The target is prephenate dehydrogenase from Alteromonadaceae: MNQVIDSLKQNLQLLYRKALDADARLDQLSAQGKGKFQQIFPAHAGFGTDNTRFSPYVAEVAEQVLQIEQAIDTPEPELIADTVKKMELLFSTLANFSASLKS

The starting binder is a nanobody, numbered sequentially along its chain: QVQLQESGGGLVQAGGSLRLSCAASGRTDLVFGMGWFRQAPGKEREFVATIDLFDGKTYYTDSVKGRFTISRDNAKNTVYLQMNSLKPDDTAVYYCAAGPFDRDNPDKESKYRYWGQGTQVTVSS

The predicted pose of the binder on its target:
Amino acid sequence: MNQVIDSLKQNLQLLYRKALDADARLDQLSAQGKGKFQQIFPAHAGFGTDNTRFSPYVAEVAEQVLQIEQAIDTPEPELIADTVKKMELLFSTLANFSASLKS
Amino acid sequence: QVQLQESGGGLVQAGGSLRLSCAASGRTDLVFGMGWFRQAPGKEREFVATIDLFDGKTYYTDSVKGRFTISRDNAKNTVYLQMNSLKPDDTAVYYCAAGPFDRDNPDKESKYRYWGQGTQVTVSS
């Protein structure tokens, strides 16, 4: 369990850095009038936040990692699976966003 | 799992300055933001300032803008609050707060997981 939690935290640090970079690019584009930004994820993706920026979604995942760490016994497998799914969604969406900027 | 230790509080005359420090220790790997809240007697705790530990972006409540400066030393896991032009209304217990942090909601207490014991700042007229 400690190895899983440490891996989640390491990935979360990386995810936060990528989200900050992406949000800065979104802010630049908005300041230049170069886009309309919708929610990053639709409601059915499972996130409780609804935002046009990446960092609030990373903050939601960070709270889930803390819940996993603070579990008295074994954390619910569904919580771990949901956390991994959300991280994968964030990583892939950030990668697609970065690629779209190079085009 | 994160301990926060404040220092630097005290008694100062109006117009004076103080510098608060908050050192973080323990498992700091999910501490993305650190900041300060304050609570005056008989009032609810209110946001003062916070800093994003990754890119250094700072956030202040309106009543302290231009007078207070938050800064960081990531090598020491420490943040500082330089308080200038102090007013009696700044009298409060100042609490260090830290956590994963939601930088779009820097003033929300619920976004800070870890809290210090507080340090008293008293500004006499």

All structures and outcomes here come from computational predictions of the complex and its interface, not from measurements.

The first candidate puts tryptophan in place of Leu30, in CDR1 of the starting binder, which serves as the reference. For this variant, we'd expect binding to be far weaker than the reference's. Leu30 nestles against the target's Lys9, Leu12, Val65 and Leu66, a largely hydrophobic patch spanning helices. With tryptophan, the binder has no reliably predicted position on the target. The indole suits a greasy surface chemically, but is probably too large for this one.

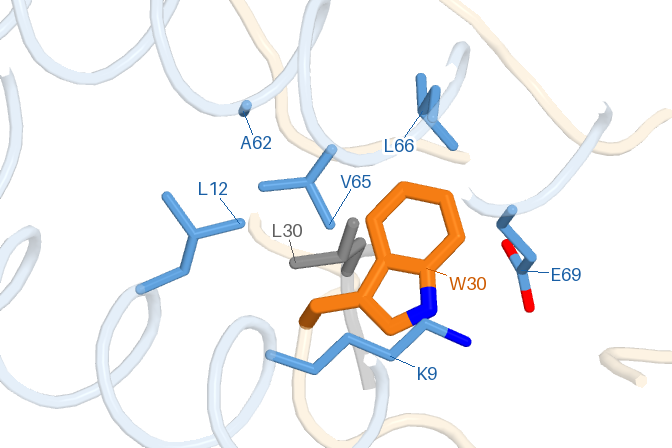
Tryptophan in place of binder Leu30, with the old side chain in gray, the new one in orange and target residues, including Lys9, Leu12, Val65 and Leu66, in blue. Throughout, dashed lines are the polar contacts of just the one model drawn; only those that persist from model to model count as bonds in the text.

Also in CDR1, the next candidate has tyrosine in place of Phe32. One would expect it to bind the target much more weakly than the reference. The phenylalanine ring rests on the target's Leu12, Gln13 and Tyr16, while the variant cannot be placed with confidence. Tyrosine adds only a hydroxyl, which suggests that the ring's tip has little room or no partner for a polar group.

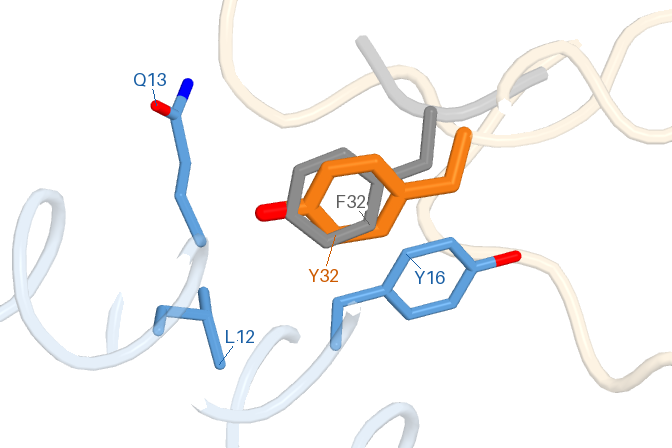
Tyrosine in place of binder Phe32, beside target Leu12, Gln13 and Tyr16.

With arginine in place of Leu30, the binder is predicted to hold the target far less tightly. Leucine's contacts around target Leu12 and Val65 give way to an uncertain binding mode. Burying a charge there is likely to be costly, and the target's Lys9 may repel it as well.

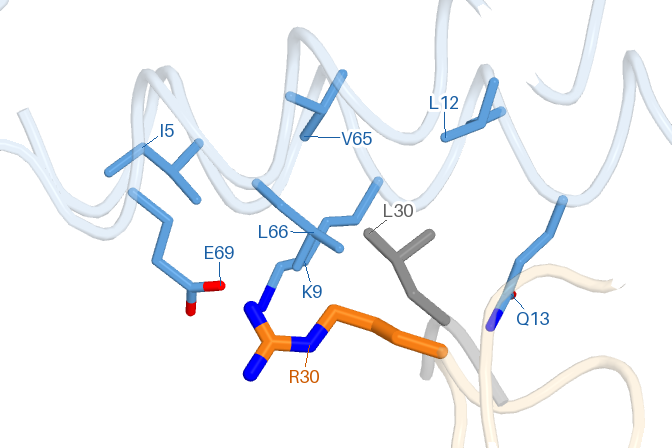
Arginine in place of binder Leu30, laid onto the reference's pose near target Lys9, Leu12, Val65 and Leu66.

For the candidate with glutamate in place of Phe54, in CDR2, we'd expect much weaker binding than the reference's. Phe54 lies along a target helix, against Tyr16, Arg17 and Leu20. Glutamate could in principle pair with that arginine, yet no dependable complex emerges. The site seems to value a broad ring covering its surface more than a complementary charge.

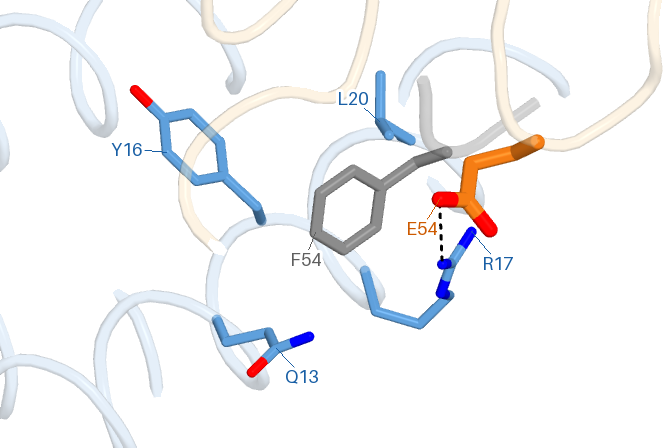
Glutamate in place of binder Phe54, with target Gln13, Tyr16, Arg17 and Leu20.

In CDR3, a candidate carries histidine in place of Pro100. Compared with the reference, one would expect it to bind far more weakly. Proline fits against the target's Ala62 and Leu66, whereas the histidine variant's placement is unresolved. A larger, more polar ring may fit poorly, and the loop may also miss proline's rigidity.

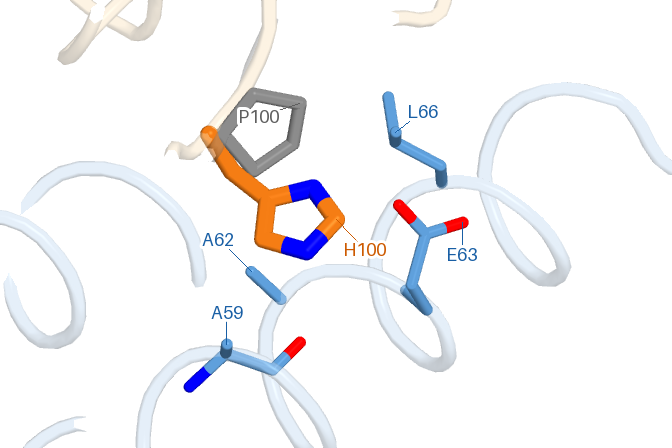
Histidine in place of binder Pro100, laid onto the reference's pose beside target Ala59, Ala62, Glu63 and Leu66.

Following a change to aspartate in place of Phe32, the binder is modelled as binding much less tightly. The ring that covers target Leu12, Gln13 and Tyr16 is gone, and no convincing arrangement remains. A short carboxylate probably leaves that space unfilled and pays heavily for shedding its water.

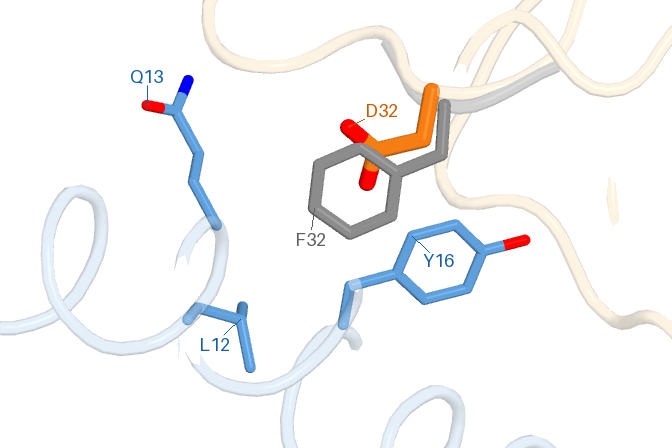
Aspartate in place of binder Phe32, laid onto the reference's pose with target Leu12, Gln13 and Tyr16.

For the candidate with tyrosine in place of Phe54, we'd expect binding to be stronger than the reference's. Tyrosine keeps the ring's contacts with target Tyr16, Arg17 and Leu20. Elsewhere, binder Leu30 and Phe32 reach target Ala62, and binder Pro100 reaches target Ala59. The binder's Asp29 no longer sits close to the like-charged target Asp6, though Phe32 loses touch with target Gln13. The hydroxyl has no evident partner, so the gain may come from a subtle reseating of the whole binder. This candidate becomes the reference.

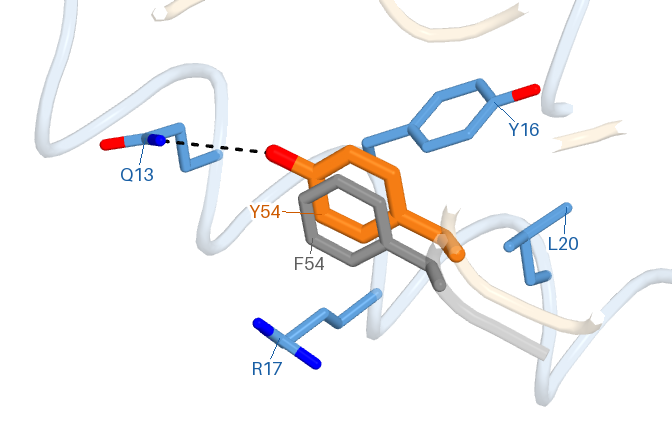
Tyrosine in place of binder Phe54, beside target Gln13, Tyr16, Arg17 and Leu20.

The next candidate combines leucine in place of Phe101 with histidine in place of Arg113, both in CDR3. One would expect it to bind more tightly than the reference. Position 101 only grazes target Tyr16 and Ala59 with either side chain. Arg113 forms a salt bridge with target Glu63, leans on Leu66 and hydrogen-bonds to Gln70, whereas histidine simply rests against Glu63 and Leu66. Binder Asp29 also loses its salt bridge to target Lys9, and binder Phe32 and Pro100 give up their newly gained contacts. These losses do not explain the improvement, and neither change can be credited alone. Both pass into the new reference.

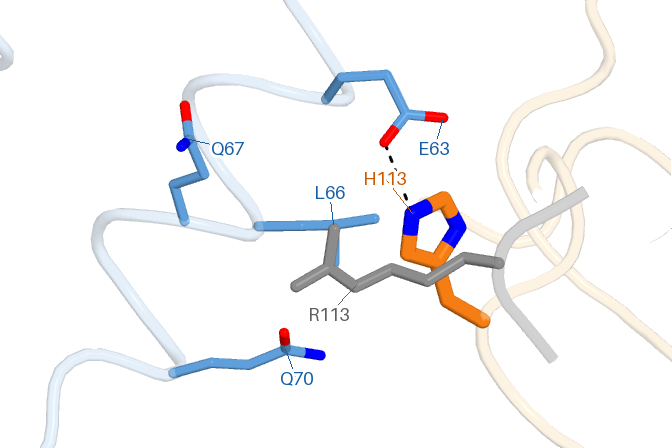
Histidine in place of binder Arg113, with target Glu63, Leu66, Gln67 and Gln70.

With isoleucine in place of Asp52, in CDR2, the binder is predicted to bind less tightly. Aspartate both touches target Tyr16 and hydrogen-bonds to it, and isoleucine keeps only the touch. Binder Tyr54 trades its contact with Tyr16 for packing and a hydrogen bond at target Asp21, binder Arg103 leaves target Leu20, and binder Phe32 regains target Ala62. The new contacts apparently do not make up for a looser hold around Tyr16, and Asp52 stays.

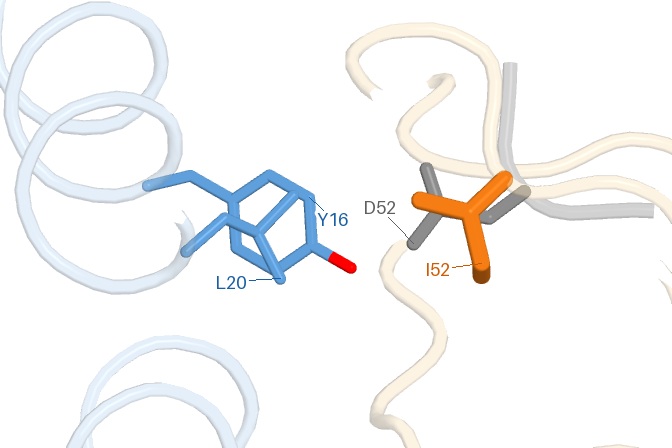
Isoleucine in place of binder Asp52, near target Tyr16 and Leu20.

For the candidate with alanine in place of Asp104, in CDR3, we'd expect stronger binding. In the reference, the aspartate hydrogen-bonds to Asn51 in a target loop. Alanine instead sits against target Pro56, and a salt bridge appears between binder Lys111 and target Glu63. A methyl group may suit the proline's nonpolar ring while letting CDR3 settle more favorably. This candidate is now the reference, carrying Ala104 alongside Tyr54, Leu101 and His113.

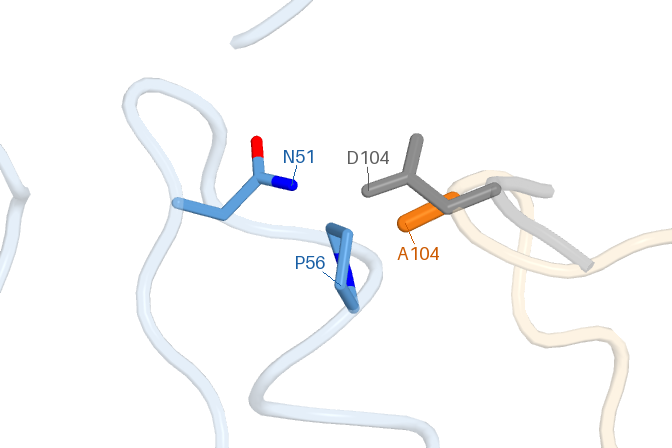
Alanine in place of binder Asp104, beside target Asn51 and Pro56.

Another CDR2 candidate has tyrosine in place of Asp55. One would expect it to bind far more weakly than the reference. Asp55 lies against target Leu20, which might seem a good partner for an aromatic ring, but the variant yields no trustworthy pose. The ring may crowd the site, or the loop may need aspartate to hold its shape; the contacts do not settle which.

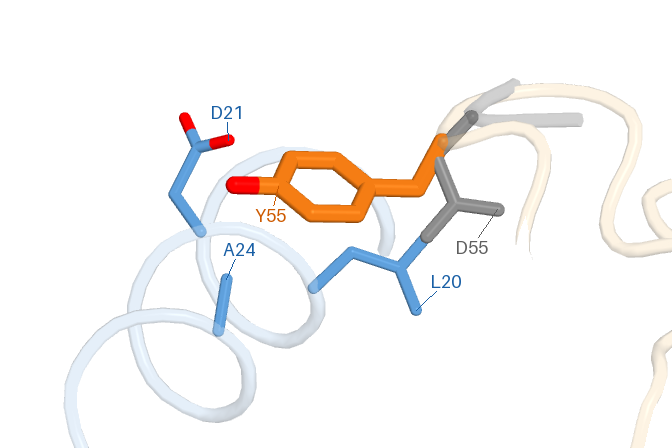
Tyrosine in place of binder Asp55, with target Leu20, Asp21 and Ala24.

Given valine in place of Phe32, the binder is expected to hold the target much less tightly. Where phenylalanine spans target Leu12, Gln13 and Tyr16, valine leaves the complex poorly defined. It is hydrophobic, but probably too short to bridge that surface.

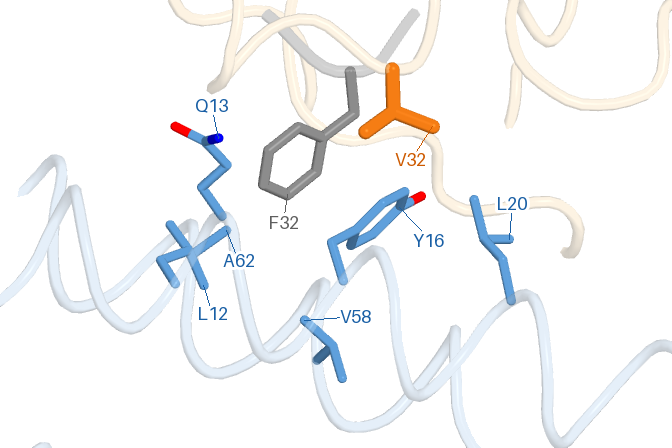
Valine in place of binder Phe32, among target residues including Leu12, Gln13, Tyr16 and Ala62.

For the candidate with leucine in place of Phe32, we'd expect binding to be far weaker than the reference's. Leucine still meets target Tyr16 but loses Leu12 and Gln13. The loosening spreads, as binder Leu30 comes off target Leu12 and binder Pro100 off target Leu66. Target Glu63 exchanges its salt bridge with binder Lys111 for a hydrogen bond with His113. Taken with tyrosine, aspartate and valine, this suggests that position 32 needs phenylalanine's particular flat, nonpolar shape.

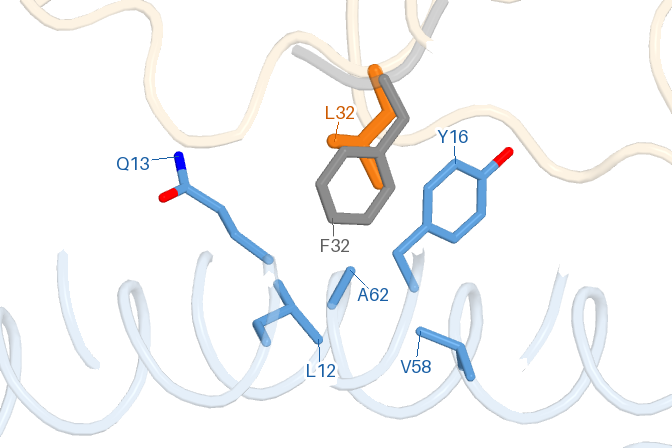
Leucine in place of binder Phe32, with target Leu12, Gln13, Tyr16, Val58 and Ala62.

The next candidate puts glutamine in place of Asp29, in CDR1. One would expect it to bind about as tightly as the reference. Both residues touch target Lys9 and make a backbone hydrogen bond to Gln13. Glutamine adds packing against Gln13, and binder Phe32 reaches target Ala62, without clear benefit. A bond made through the backbone plausibly leaves the side chain free to vary. The reference keeps Asp29.

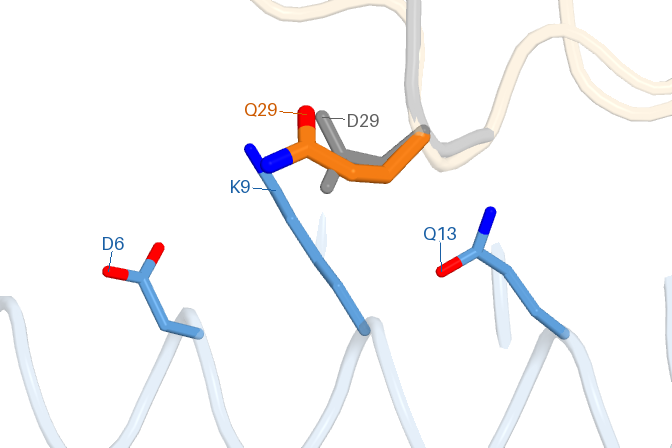
Glutamine in place of binder Asp29, near target Asp6, Lys9 and Gln13.

With glutamine in place of Leu30, the binder is predicted to bind far less tightly. No well-defined interface replaces leucine's fit against target Lys9, Leu12, Val65 and Leu66. Glutamine is uncharged and close to leucine in size, so polarity alone may be enough to upset this patch.

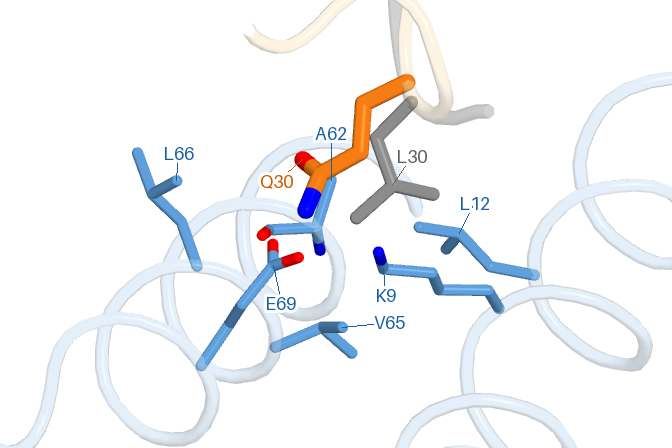
Glutamine in place of binder Leu30, among target residues including Lys9, Leu12, Val65 and Leu66.

For the candidate pairing glutamate in place of Asp29 with phenylalanine in place of Tyr54, we'd expect binding on par with the reference's. Glutamate keeps aspartate's contacts and adds a salt bridge to target Lys9, but also approaches the negative Asp6. Phenylalanine stays on target Tyr16, Arg17 and Leu20, adding contact with Gln13 and a backbone hydrogen bond to Arg17. Binder Phe32 picks up target Ala62, and binder Pro100 target Glu63. Tyrosine's earlier advantage may be balanced by the glutamate, or may matter less in this background. Neither change is kept.

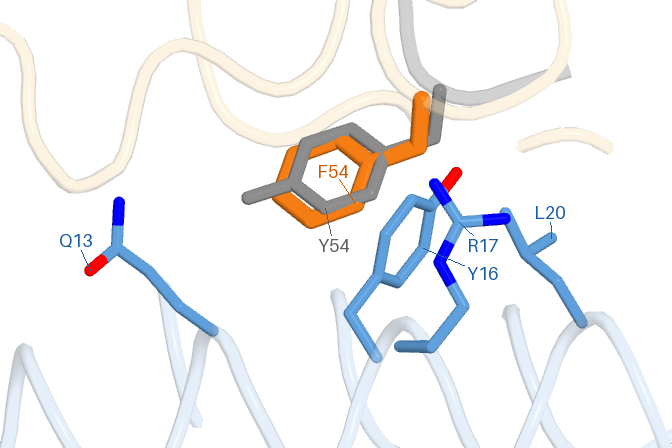
Phenylalanine in place of binder Tyr54, beside target Gln13, Tyr16, Arg17 and Leu20.

Glutamate in place of Arg27 reverses a charge in CDR1. One would expect this candidate to bind roughly as tightly as the reference. Arginine forms a salt bridge with target Asp6 but sits near the positive Lys9. Glutamate has neither interaction and lies near the target's negative Glu69 instead. Charge pairing here seems to contribute little overall, and the reference retains Arg27.

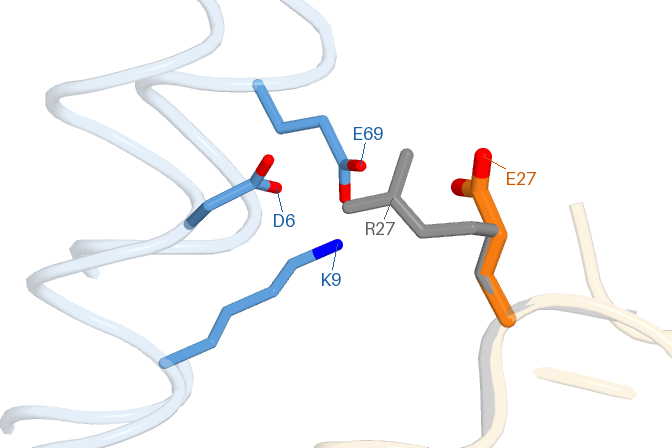
Glutamate in place of binder Arg27, with target Asp6, Lys9 and Glu69.

With phenylalanine in place of Leu30 and glutamate in place of Asp52, the binder is expected to bind much less tightly. Its position becomes too uncertain to show what replaces leucine's hydrophobic contacts or aspartate's hydrogen bond to target Tyr16. Each change preserves the general chemistry while enlarging the side chain, so crowding is plausible, but either or both could be responsible.

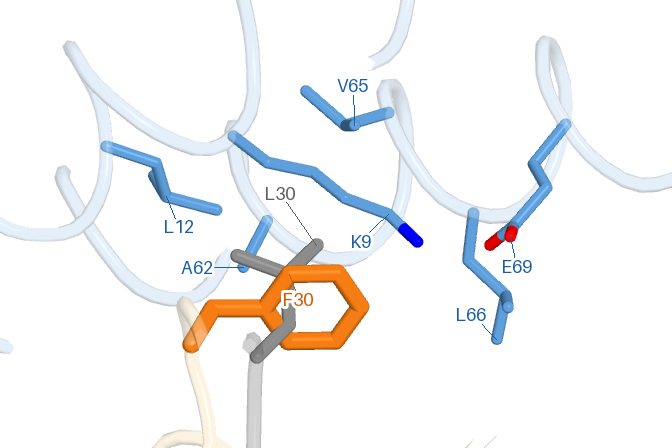
Phenylalanine in place of binder Leu30, near target residues including Lys9, Leu12, Val65 and Leu66.

For the candidate with serine in place of Tyr114, in CDR3, we'd expect binding similar to the reference's. Tyrosine only brushes target Leu66, and serine makes no lasting contact. Binder Arg27 gains a salt bridge to target Glu69, while target Glu63 swaps its salt bridge with binder Lys111 for a hydrogen bond with His113. Position 114 appears peripheral, and the change is not adopted.

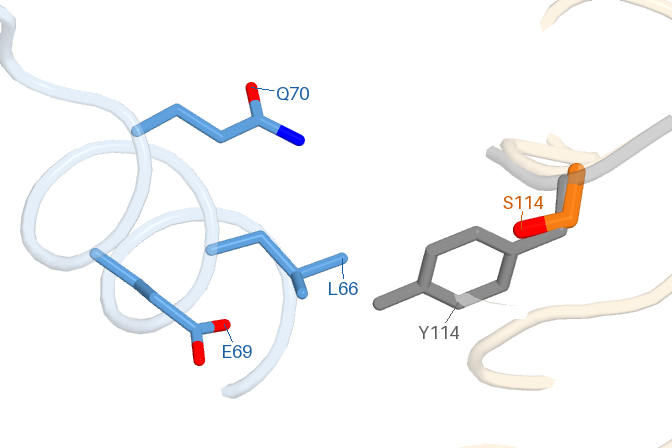
Serine in place of binder Tyr114, beside target Leu66, Glu69 and Gln70.

The best design overall has tyrosine in place of Phe54, leucine in place of Phe101, alanine in place of Asp104 and histidine in place of Arg113. It is predicted to bind far better than the starting nanobody, with a confidently modelled interface.

Its sequence is: QVQLQESGGGLVQAGGSLRLSCAASGRTDLVFGMGWFRQAPGKEREFVATIDLYDGKTYYTDSVKGRFTISRDNAKNTVYLQMNSLKPDDTAVYYCAAGPLDRANPDKESKYHYWGQGTQVTVSS

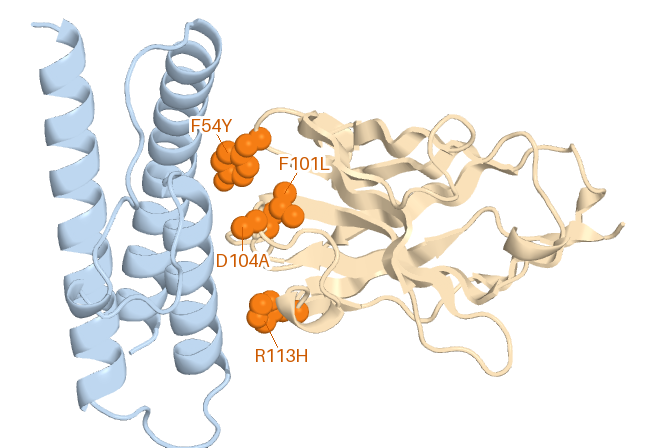
The whole final complex, with the target in pale blue, the binder in pale orange and the side chains that differ from the start as orange spheres.

The predictions favor a binder that closely fits the target's helical surface around Leu12, Tyr16, Leu20, Ala62, Val65 and Leu66. On the binder, that means a medium-sized aliphatic leucine at 30, the plain aromatic ring of phenylalanine at 32 and a compact proline at 100. In CDR2, they favor an aromatic residue at 54, with tyrosine ahead in the direct comparison, flanked by Asp55 and by Asp52, which hydrogen-bonds to target Tyr16. In CDR3, they favor a small, nonpolar alanine at 104, and Leu101 with His113 as a pair. Binder positions 27, 29 and 114 tolerate the changes tried, without clear gain.

The changes to avoid, on these predictions, are added bulk or polarity at binder positions 30, 32 and 100, an aliphatic substitute for the ring at 32, an acid at 54, a large ring at 55 and loss of the hydrogen bond at 52. Individual salt bridges appear negotiable, while the snug hydrophobic fit at the center is the feature to preserve.